Refining a nanobody against an acylphosphatase

A tryptophan on one of the target's helices marks this site, with a phenylalanine and arginines along the same helix and loops on either side. The target is an acylphosphatase from a Gemmatimonadota bacterium, possibly just one domain of the protein, and the binder is a nanobody. Every structure and binding effect here is computed, not measured.

Target: MSQGASAPETRRAFRVVGRVQGVGFRWWAFRHARELGLHGTVRNARDGSVELQVAGPPEAVERFRALMAAGPPGANVRGVEDLGAPDRPLPPTFEIVG

Starting nanobody: QVQLVESGGGLVQAGDSLRLSCAASGLFSRISLSGWFRQAPGREREFVASINSDGSTDYGTDSVKGRFAISRDNAKNTMYLQMNSLKPEDTAVYYCAAYIRTSSGRLYLYWGQGTQVTVSS

Predicted structure:
């Protein structure tokens, strides 16, 4: 049975800016999203940023944001912009879409 | 069951090239993100390169960028790492890894057994 006390799911989009493409960032994001039980997407954007969309428990989303702010070795993250809730439905798993 | 098997490692001299292969076998619907990691004795496993199903690539530290090229052949379910201008510091066990979607629709992370690359000065 549902426990009725499951944490509400939070949906958020983030843009990670800095020296963040071509450094294994999408693998970093994929690994941590899977470890935290999040679903959503990650992609390299044309402006040089990495864009993420995630959904899951609010605490897991916040931990994910902190991990994206740190980034993998070789990255230089200057900032993580919160873009609010995604407009479109997210996939049921975490996927690299670009 | 799904397996990843690396091949192509060996002993070479500085300046040489090697091409590593990683073949996936078993029952699965598709390979998603795949890549190479390496581990030298006494060091943590480090990210070398990855390639997504759409062909986009990522590379680890700037020292491997420009010398290594990752590619995949979806028809053969095989991923490759072309390593050029090898240096002694590239000596490591190289592991392939892939997220593979099984027939159930779930993604699982699989690792190969590793292949030794030794670059002598």
């Amino acid at each position: 049975m549902s426990q009725g006390a499951s944490a509400p799911e939070t949906r958020r989009a983030f843009r990670v800016v800095g020296r963040v493409q071509g450094v294994g960032f999408r693998w970093w994001a994929f690994r941590h999203a899977r470890e935290l039980g999040l679903h959503g997407t990650v992609r390299n954007a044309r402006d040089g940023s990495v864009e993420l969309q995630v959904a899951g428990p609010p605490e897991a989303v916040e931990r994910f944001r902190a991990l994206m702010a740190a980034g993998p070795p070789g990255a230089n993250v200057r900032g993580v912009e919160d873009l609010g809730a995604p407009d479109r439905p997210l996939p049921p798993t975490f996927e690299i879409v670009g | 069951q799904v397996q990843l098997v690396e091949s192509g490692g060996g002993l070479v001299q500085a300046g040489d090239s090697l091409r590593l292969s990683c073949a996936a076998s078993g029952l699965f619907s598709r390979i998603s993100l795949s890549g190479w990691f390496r581990q030298a004795p006494g060091r943590e496993r480090e990210f070398v390169a990855s390639i997504n199903s759409d062909g986009s690539t990522d590379y680890g530290t700037d020292s491997v960028k420009g010398r290594f090229a990752i590619s995949r052949d979806n028809a053969k379910n095989t991923m490759y790492l072309q390593m050029n201008s090898l240096k002694p510091e590239d000596t490591a066990v190289y592991y392939c890894a892939a997220y593979i979607r099984t027939s159930s629709g779930r993604l699982y992370l699989y690792w190969g057994q590793g292949t030794q690359v030794t670059v002598s000065s």

Numbering runs sequentially along each chain, without an antibody scheme. In the starting model, the target's Trp27 is surrounded by the nanobody's Leu33, Phe37, Ala97, Tyr99 and Leu109. CDR2 meets the target's Arg26, while CDR3 reaches its Phe30 and Arg34. Every swap is in the nanobody, and each mutant is built on and compared with the working design, the best one so far.

1. The first mutant combines Ser50→Arg in CDR2 with Tyr99→Trp in CDR3. Ser50 only grazes the target's Trp27, while Tyr99 lies against Trp27 and Phe30. With these swaps, the predicted complex seems far more loosely bound, and we keep the starting design. The model cannot place the nanobody reliably, so there are no new contacts to read. Both side chains grow and may crowd the tryptophan, but neither can be singled out.

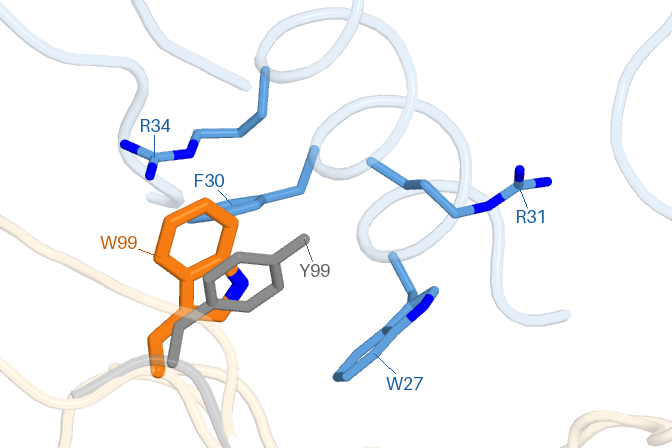
Tyr99→Trp laid onto the earlier pose near the target's Trp27, Phe30, Arg31 and Arg34, with the old side chain gray, the new one orange and target residues blue. Throughout, dashed lines are the polar contacts of just the one model drawn; the text follows the consensus of the predictions, so the two can differ.

2. Next come Tyr99→Leu and Tyr108→Asp, both in CDR3. Tyr99 touches the target's Trp27 and Phe30, and Tyr108 has no consistent partner. For this binder, the pair is predicted to help binding greatly, and it becomes the working design. Leu99 meets the target's Phe30 and Ile96, and Asp108 forms a salt bridge with its Arg34. The pose shifts: the nanobody's Ser50 now hydrogen-bonds to Trp27, its Leu33 reaches Arg26 and its Phe47 reaches Gly22, while its Ser56 and Asp58 lose their bonds to Arg26. A smaller residue at 99 may let the surfaces settle differently, though this mutant alone cannot divide the credit.

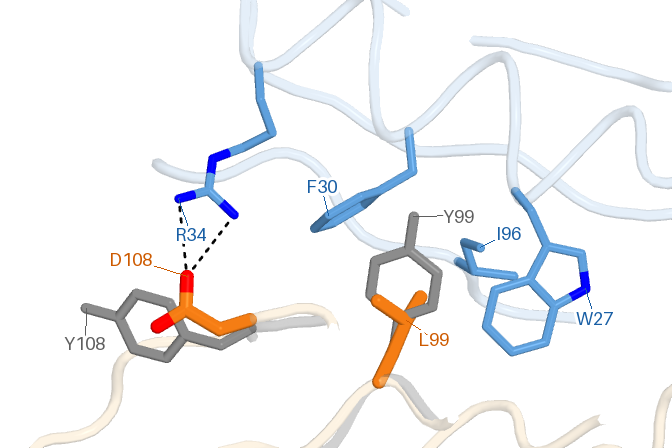
Tyr99→Leu and Tyr108→Asp, with the old binder laid onto the new pose, beside the target's Trp27, Phe30, Arg34 and Ile96.

3. Arg106→Pro replaces a CDR3 residue whose positive charge sits close to the target's Arg34. As far as binding the target goes, the swap is predicted to be beneficial, and we carry it forward. Pro106 rests on the target's Thr93, and the nanobody's Leu99 picks up Trp27. Relief of charge repulsion probably contributes, and the proline ring may also steady the loop.

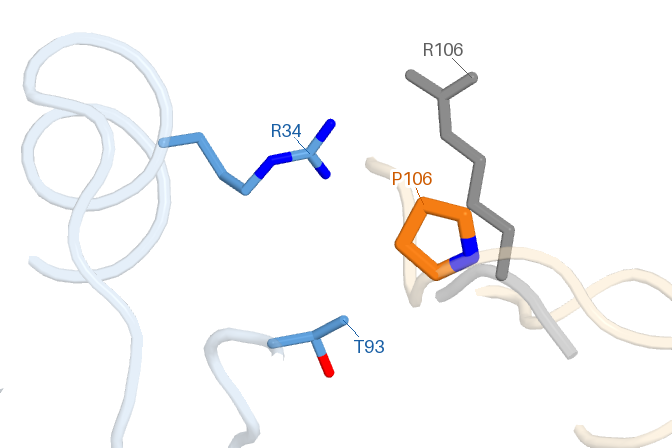
Arg106→Pro beside the target's Arg34 and Thr93.

4. Ser34→Asp changes a CDR1 residue that just brushes the target's Trp27. With this swap, the modelled complex seems much more loosely bound, and we drop it. The aspartate scarcely reaches Trp27 either, and neighboring Leu33 loses the target's Arg26. That small change hardly explains so large an effect. One plausible cost is a charge confined near the aromatic ring without a partner.

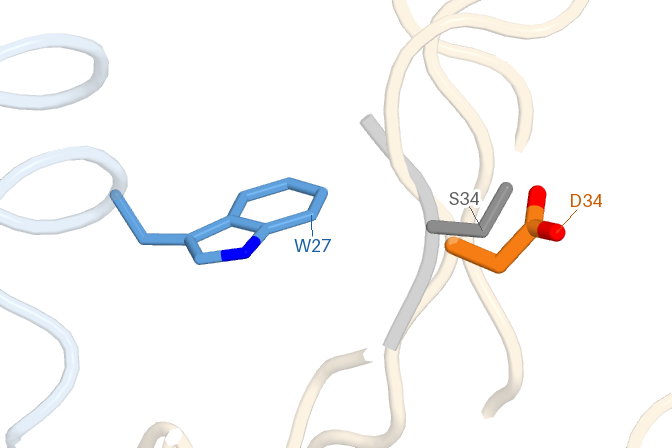
Ser34→Asp beside the target's Trp27.

5. This mutant pairs Leu99→Tyr with Leu109→Asp. Both CDR3 leucines touch the target's Trp27 and Phe30, and Leu99 also touches its Ile96. The combination is predicted to hinder binding severely and is set aside. Tyr99 keeps both aromatics and hydrogen-bonds to Trp27 but loses Ile96, while Asp109 merely skims the target's Arg34. The nanobody's Phe47 and Ser50 give up contacts as CDR2 drifts toward its starting arrangement. Lost hydrophobic cover and a bulkier residue at 99 could both contribute.

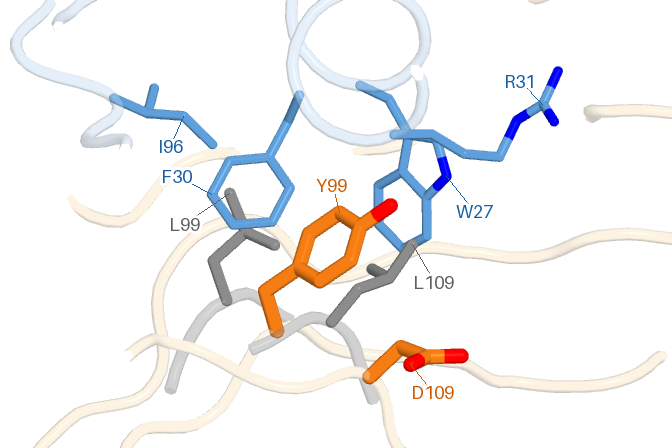
Leu99→Tyr and Leu109→Asp among the target's Trp27, Phe30, Arg31 and Ile96.

6. Leu33→Phe enlarges the CDR1 residue that lies against the target's Arg26, Trp27 and Ile96. For binding the target, the swap is computed to be detrimental, so leucine stays. Phe33 keeps the same partners, but the nanobody's Pro106 comes away from the target's Thr93. The ring may take more room than the site offers, nudging CDR3 without adding anything.

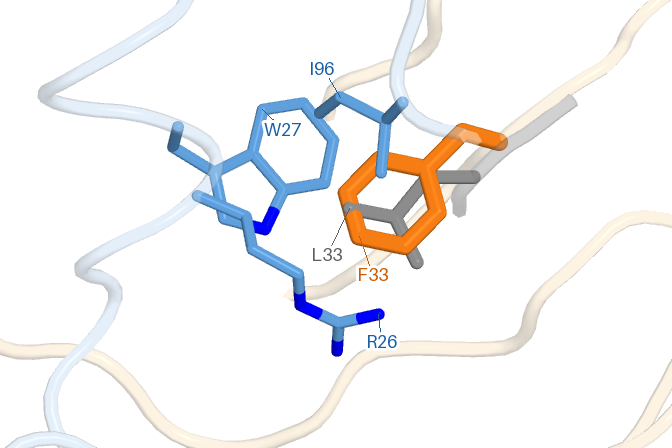
Leu33→Phe among the target's Arg26, Trp27 and Ile96.

7. Asp108→Met alters the CDR3 residue that forms a salt bridge with the target's Arg34. With methionine, the predicted complex seems about as tightly bound, and the working design stands. Met108 lies against the same arginine. Nonpolar contact apparently substitutes for the charge pair, perhaps because an exposed salt bridge gains little over contact with water.

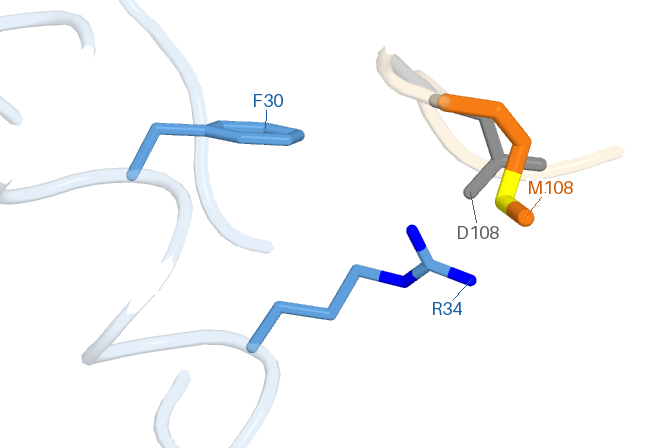
Asp108→Met beside the target's Phe30 and Arg34.

8. Asp58→Asn neutralizes a CDR2 residue that hydrogen-bonds to the backbone of the target's Gly22. For this binder, the swap is expected to hinder binding, and we leave it out. Asn58 makes only glancing contact with the target's Gly22, Arg26 and Asn44, and the nanobody's Ser50 loses its hydrogen bond to Trp27. A carboxylate is probably the better acceptor here, especially with an arginine nearby.

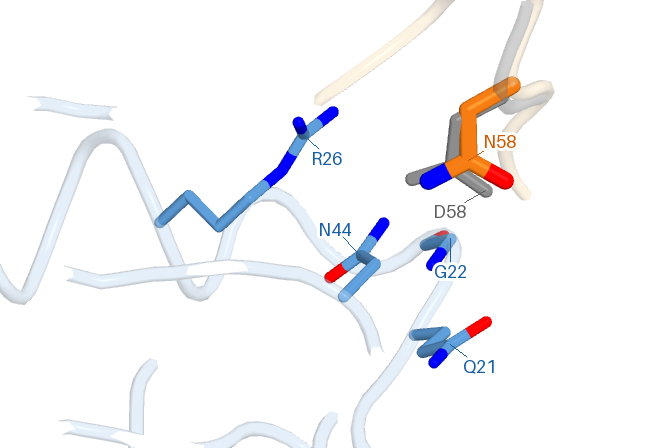
Asp58→Asn near the target's Gln21, Gly22, Arg26 and Asn44.

9. Leu99→Tyr now comes alone, replacing the leucine that touches the target's Trp27, Phe30 and Ile96. As far as predicted binding goes, it is strongly detrimental, and leucine remains. Tyr99 keeps those partners and adds a hydrogen bond to the Trp27 backbone, while the nanobody's Ser50 moves its hydrogen bond from Trp27 to Arg26. The contacts alone do not explain the size of the loss, but the ring may hold the nanobody in a poorer position. The result suggests that leucine drove much of the gain in mutant 2.

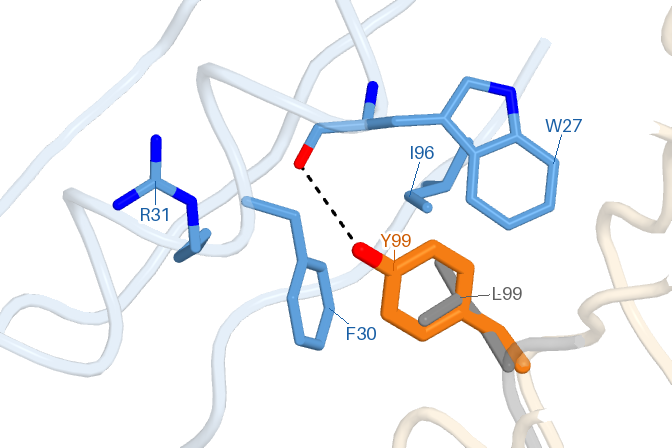
Leu99→Tyr among the target's Trp27, Phe30, Arg31 and Ile96.

10. Asp108→Tyr puts the starting residue back in place of the aspartate paired with the target's Arg34. With this swap, the modelled complex seems more tightly bound, and it becomes the working design. Tyr108, which had no regular contact in the starting pose, now lies against Arg34, and the nanobody's Pro106 reaches that arginine too. An aromatic face can suit arginine's flat, charged end, which may explain why tyrosine gains where methionine only holds level.

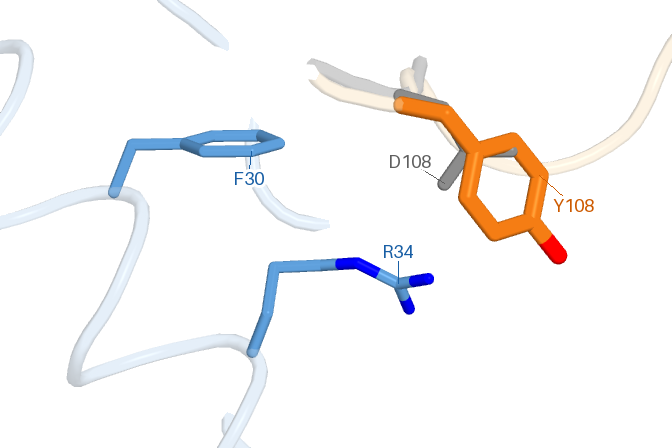
Asp108→Tyr beside the target's Phe30 and Arg34.

11. Leu99→Gly removes the side chain that contacts the target's Trp27, Phe30 and Ile96. This is predicted to hinder binding badly, and we discard it. No trustworthy docked arrangement emerges. Glycine presumably leaves a hole in the hydrophobic center and loosens CDR3, so being smaller than tyrosine is not enough.

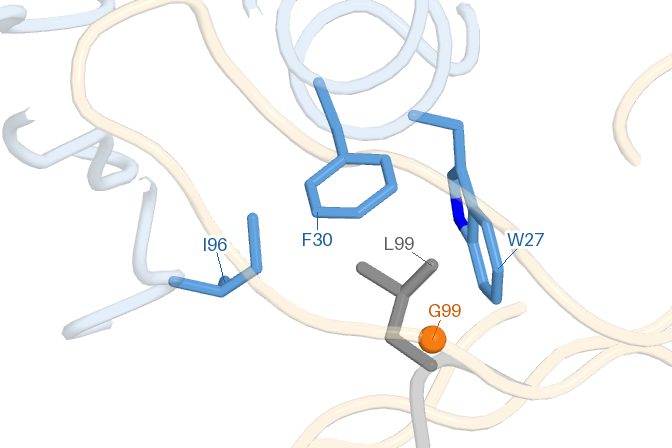
Leu99→Gly laid onto the earlier pose near the target's Trp27, Phe30 and Ile96.

12. Pro106→Asp puts an acid where proline touches the target's Arg34 and Thr93. For binding the target, the swap is predicted to be detrimental, so proline stays. Asp106 forms no salt bridge with Arg34 and hardly reaches Thr93. The nanobody's Leu99 loses Trp27, and its Ser50 trades the hydrogen bond to that residue for simple contact, although its Leu109 gains Phe30. Since both arginine and aspartate fare worse here, proline's shape and stiffness probably matter beyond the removal of a positive charge.

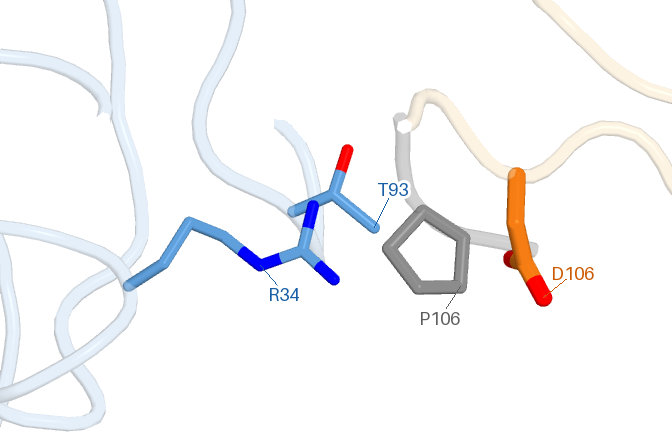
Pro106→Asp beside the target's Arg34 and Thr93.

13. Arg101→Ile changes the CDR3 residue that forms a salt bridge with the target's Glu95. With isoleucine, the computed complex seems far more loosely bound, and we keep the arginine. Ile101 finds no lasting contact with the target. It has neither the reach nor the charge to engage the glutamate, and the lost pairing is the likely cost.

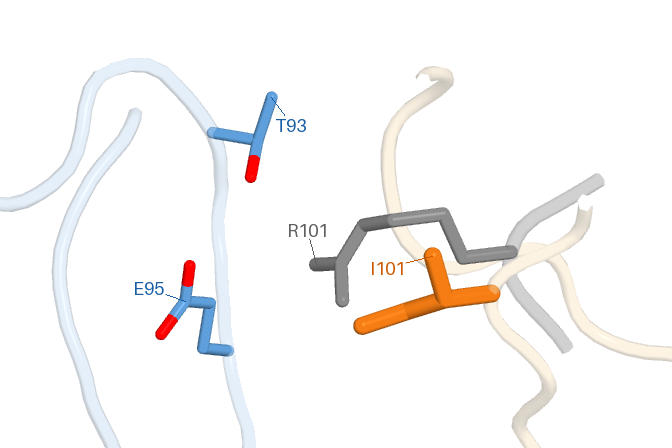
Arg101→Ile near the target's Thr93 and Glu95.

14. Leu99→Tyr returns, now with Tyr108 in place, again replacing the leucine against the target's Trp27, Phe30 and Ile96. For this binder, it is predicted to hinder binding greatly and is not kept. Tyr99 holds the aromatics but loses Ile96. The nanobody's Leu33 leaves Arg26 and its Phe47 leaves Gly22 and Val23, while its Ser56 and Asp58 regain some starting contacts. Tyrosine appears to push the complex back toward the original pose.

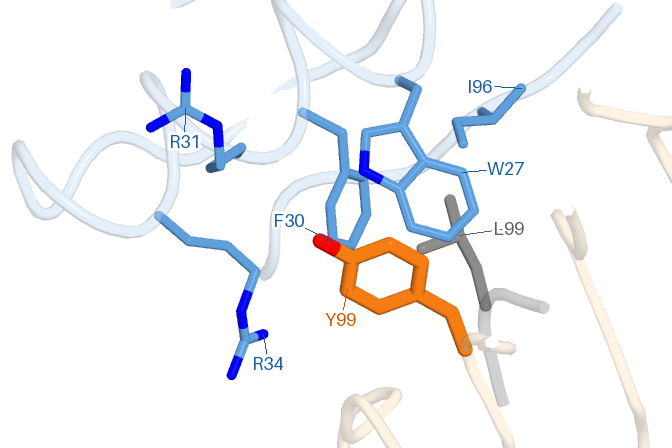
Leu99→Tyr among the target's Trp27, Phe30, Arg31, Arg34 and Ile96.

15. This mutant combines Asn52→Ser in CDR2 with Leu109→Glu in CDR3. Asn52 hydrogen-bonds to the target's Arg26, and Leu109 touches its Trp27 and Arg31. As far as predicted binding goes, the pair is roughly neutral, and the working design is unchanged. Ser52 keeps the bond to Arg26, while Glu109 leaves Trp27 and forms a salt bridge with Arg31. The nanobody's Glu44 gains the target's Pro73, but its Ser50, Pro106 and Leu107 each lose a contact. Gains and losses may cancel, and we cannot tell what either swap does alone.

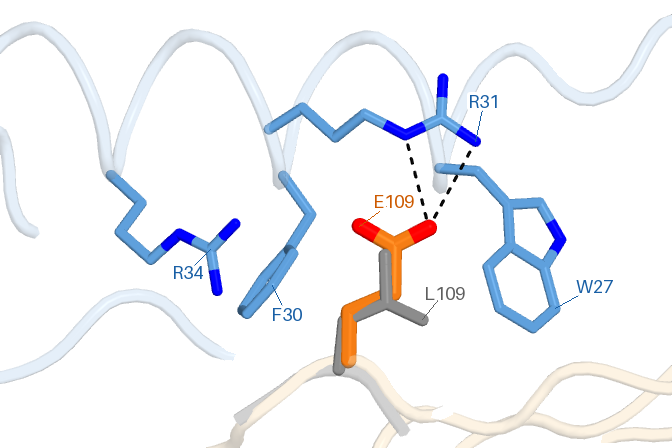
Leu109→Glu near the target's Trp27, Phe30, Arg31 and Arg34.

16. Asp58→Glu lengthens the CDR2 acid that hydrogen-bonds to the backbone of the target's Gly22. With this swap, the predicted complex seems more tightly bound, and we adopt it. Glu58 keeps that bond, nestles against Gly22, and adds a salt bridge to the target's Arg26 and a hydrogen bond to its Asn44. The nanobody's framework Glu44 also meets the target's Pro73. The extra methylene apparently brings the carboxylate within reach of partners that aspartate misses in this pose.

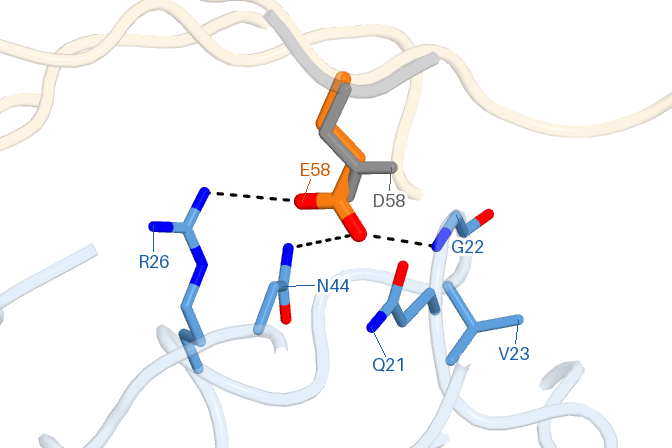
Asp58→Glu among the target's Gln21, Gly22, Val23, Arg26 and Asn44.

17. Ser34→Gly trims the CDR1 serine that lightly touches the target's Trp27. For this binder, the swap is predicted to be essentially binding-neutral, and serine stays. Gly34 is just as marginal a contact, and the nanobody's Pro106 slips off the target's Arg34. The hydroxyl seems dispensable, which suggests that aspartate's penalty came from added charge or bulk.

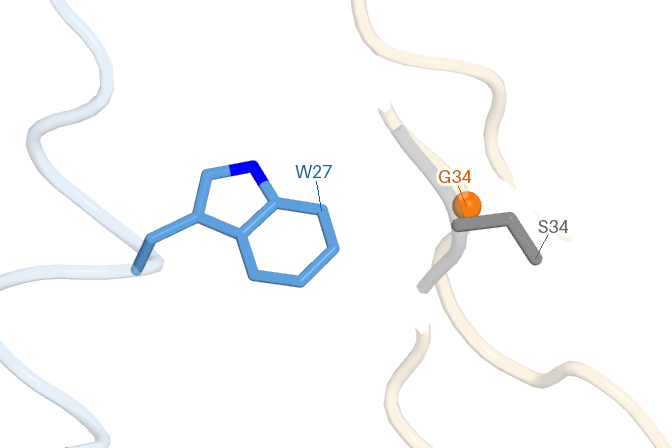
Ser34→Gly beside the target's Trp27.

The best design overall is mutant 16, which differs from the start by Asp58→Glu, Tyr99→Leu and Arg106→Pro. Its interface is modelled with confidence, and its predicted binding is far better than the starting nanobody's.

Final nanobody: QVQLVESGGGLVQAGDSLRLSCAASGLFSRISLSGWFRQAPGREREFVASINSDGSTEYGTDSVKGRFAISRDNAKNTMYLQMNSLKPEDTAVYYCAALIRTSSGPLYLYWGQGTQVTVSS

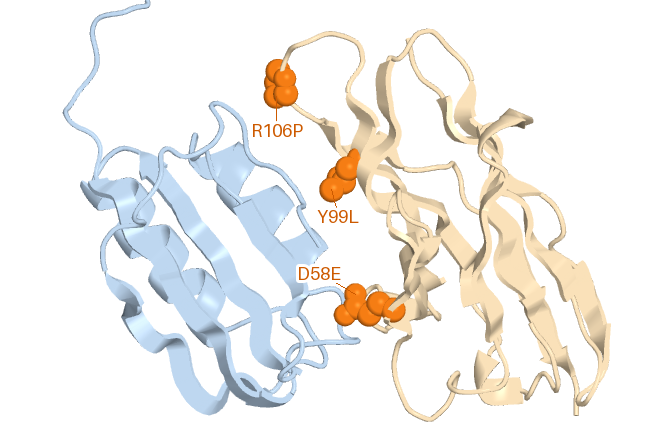
The final complex, with the target pale blue, the nanobody pale orange and the side chains that differ from the start as orange spheres.

The predictions favor a close-fitting, mostly aliphatic cover for the target's Trp27, Phe30 and Ile96. Leucine at nanobody position 99 is central, with tyrosine and glycine both far poorer, and leucine also beats phenylalanine at 33. The nanobody's Phe37, Phe47, Ala97 and Leu109 complete the tryptophan's surroundings, and its Ser50 supplies a hydrogen bond. Its position 34 is best left small and uncharged.

Around that center, the models favor charges that reach a partner: the nanobody's Glu58 for the target's Arg26, Gly22 and Asn44, and its Arg101 for the target's Glu95. Near the target's Arg34, they prefer proline at 106 and tyrosine at 108 to acids, although the tyrosine's contact does not persist in the final model. The changes to avoid are extra bulk or a cavity beside the tryptophan, an unpaired charge close to it, arginine at 106, and loss of the charge at 58 or 101.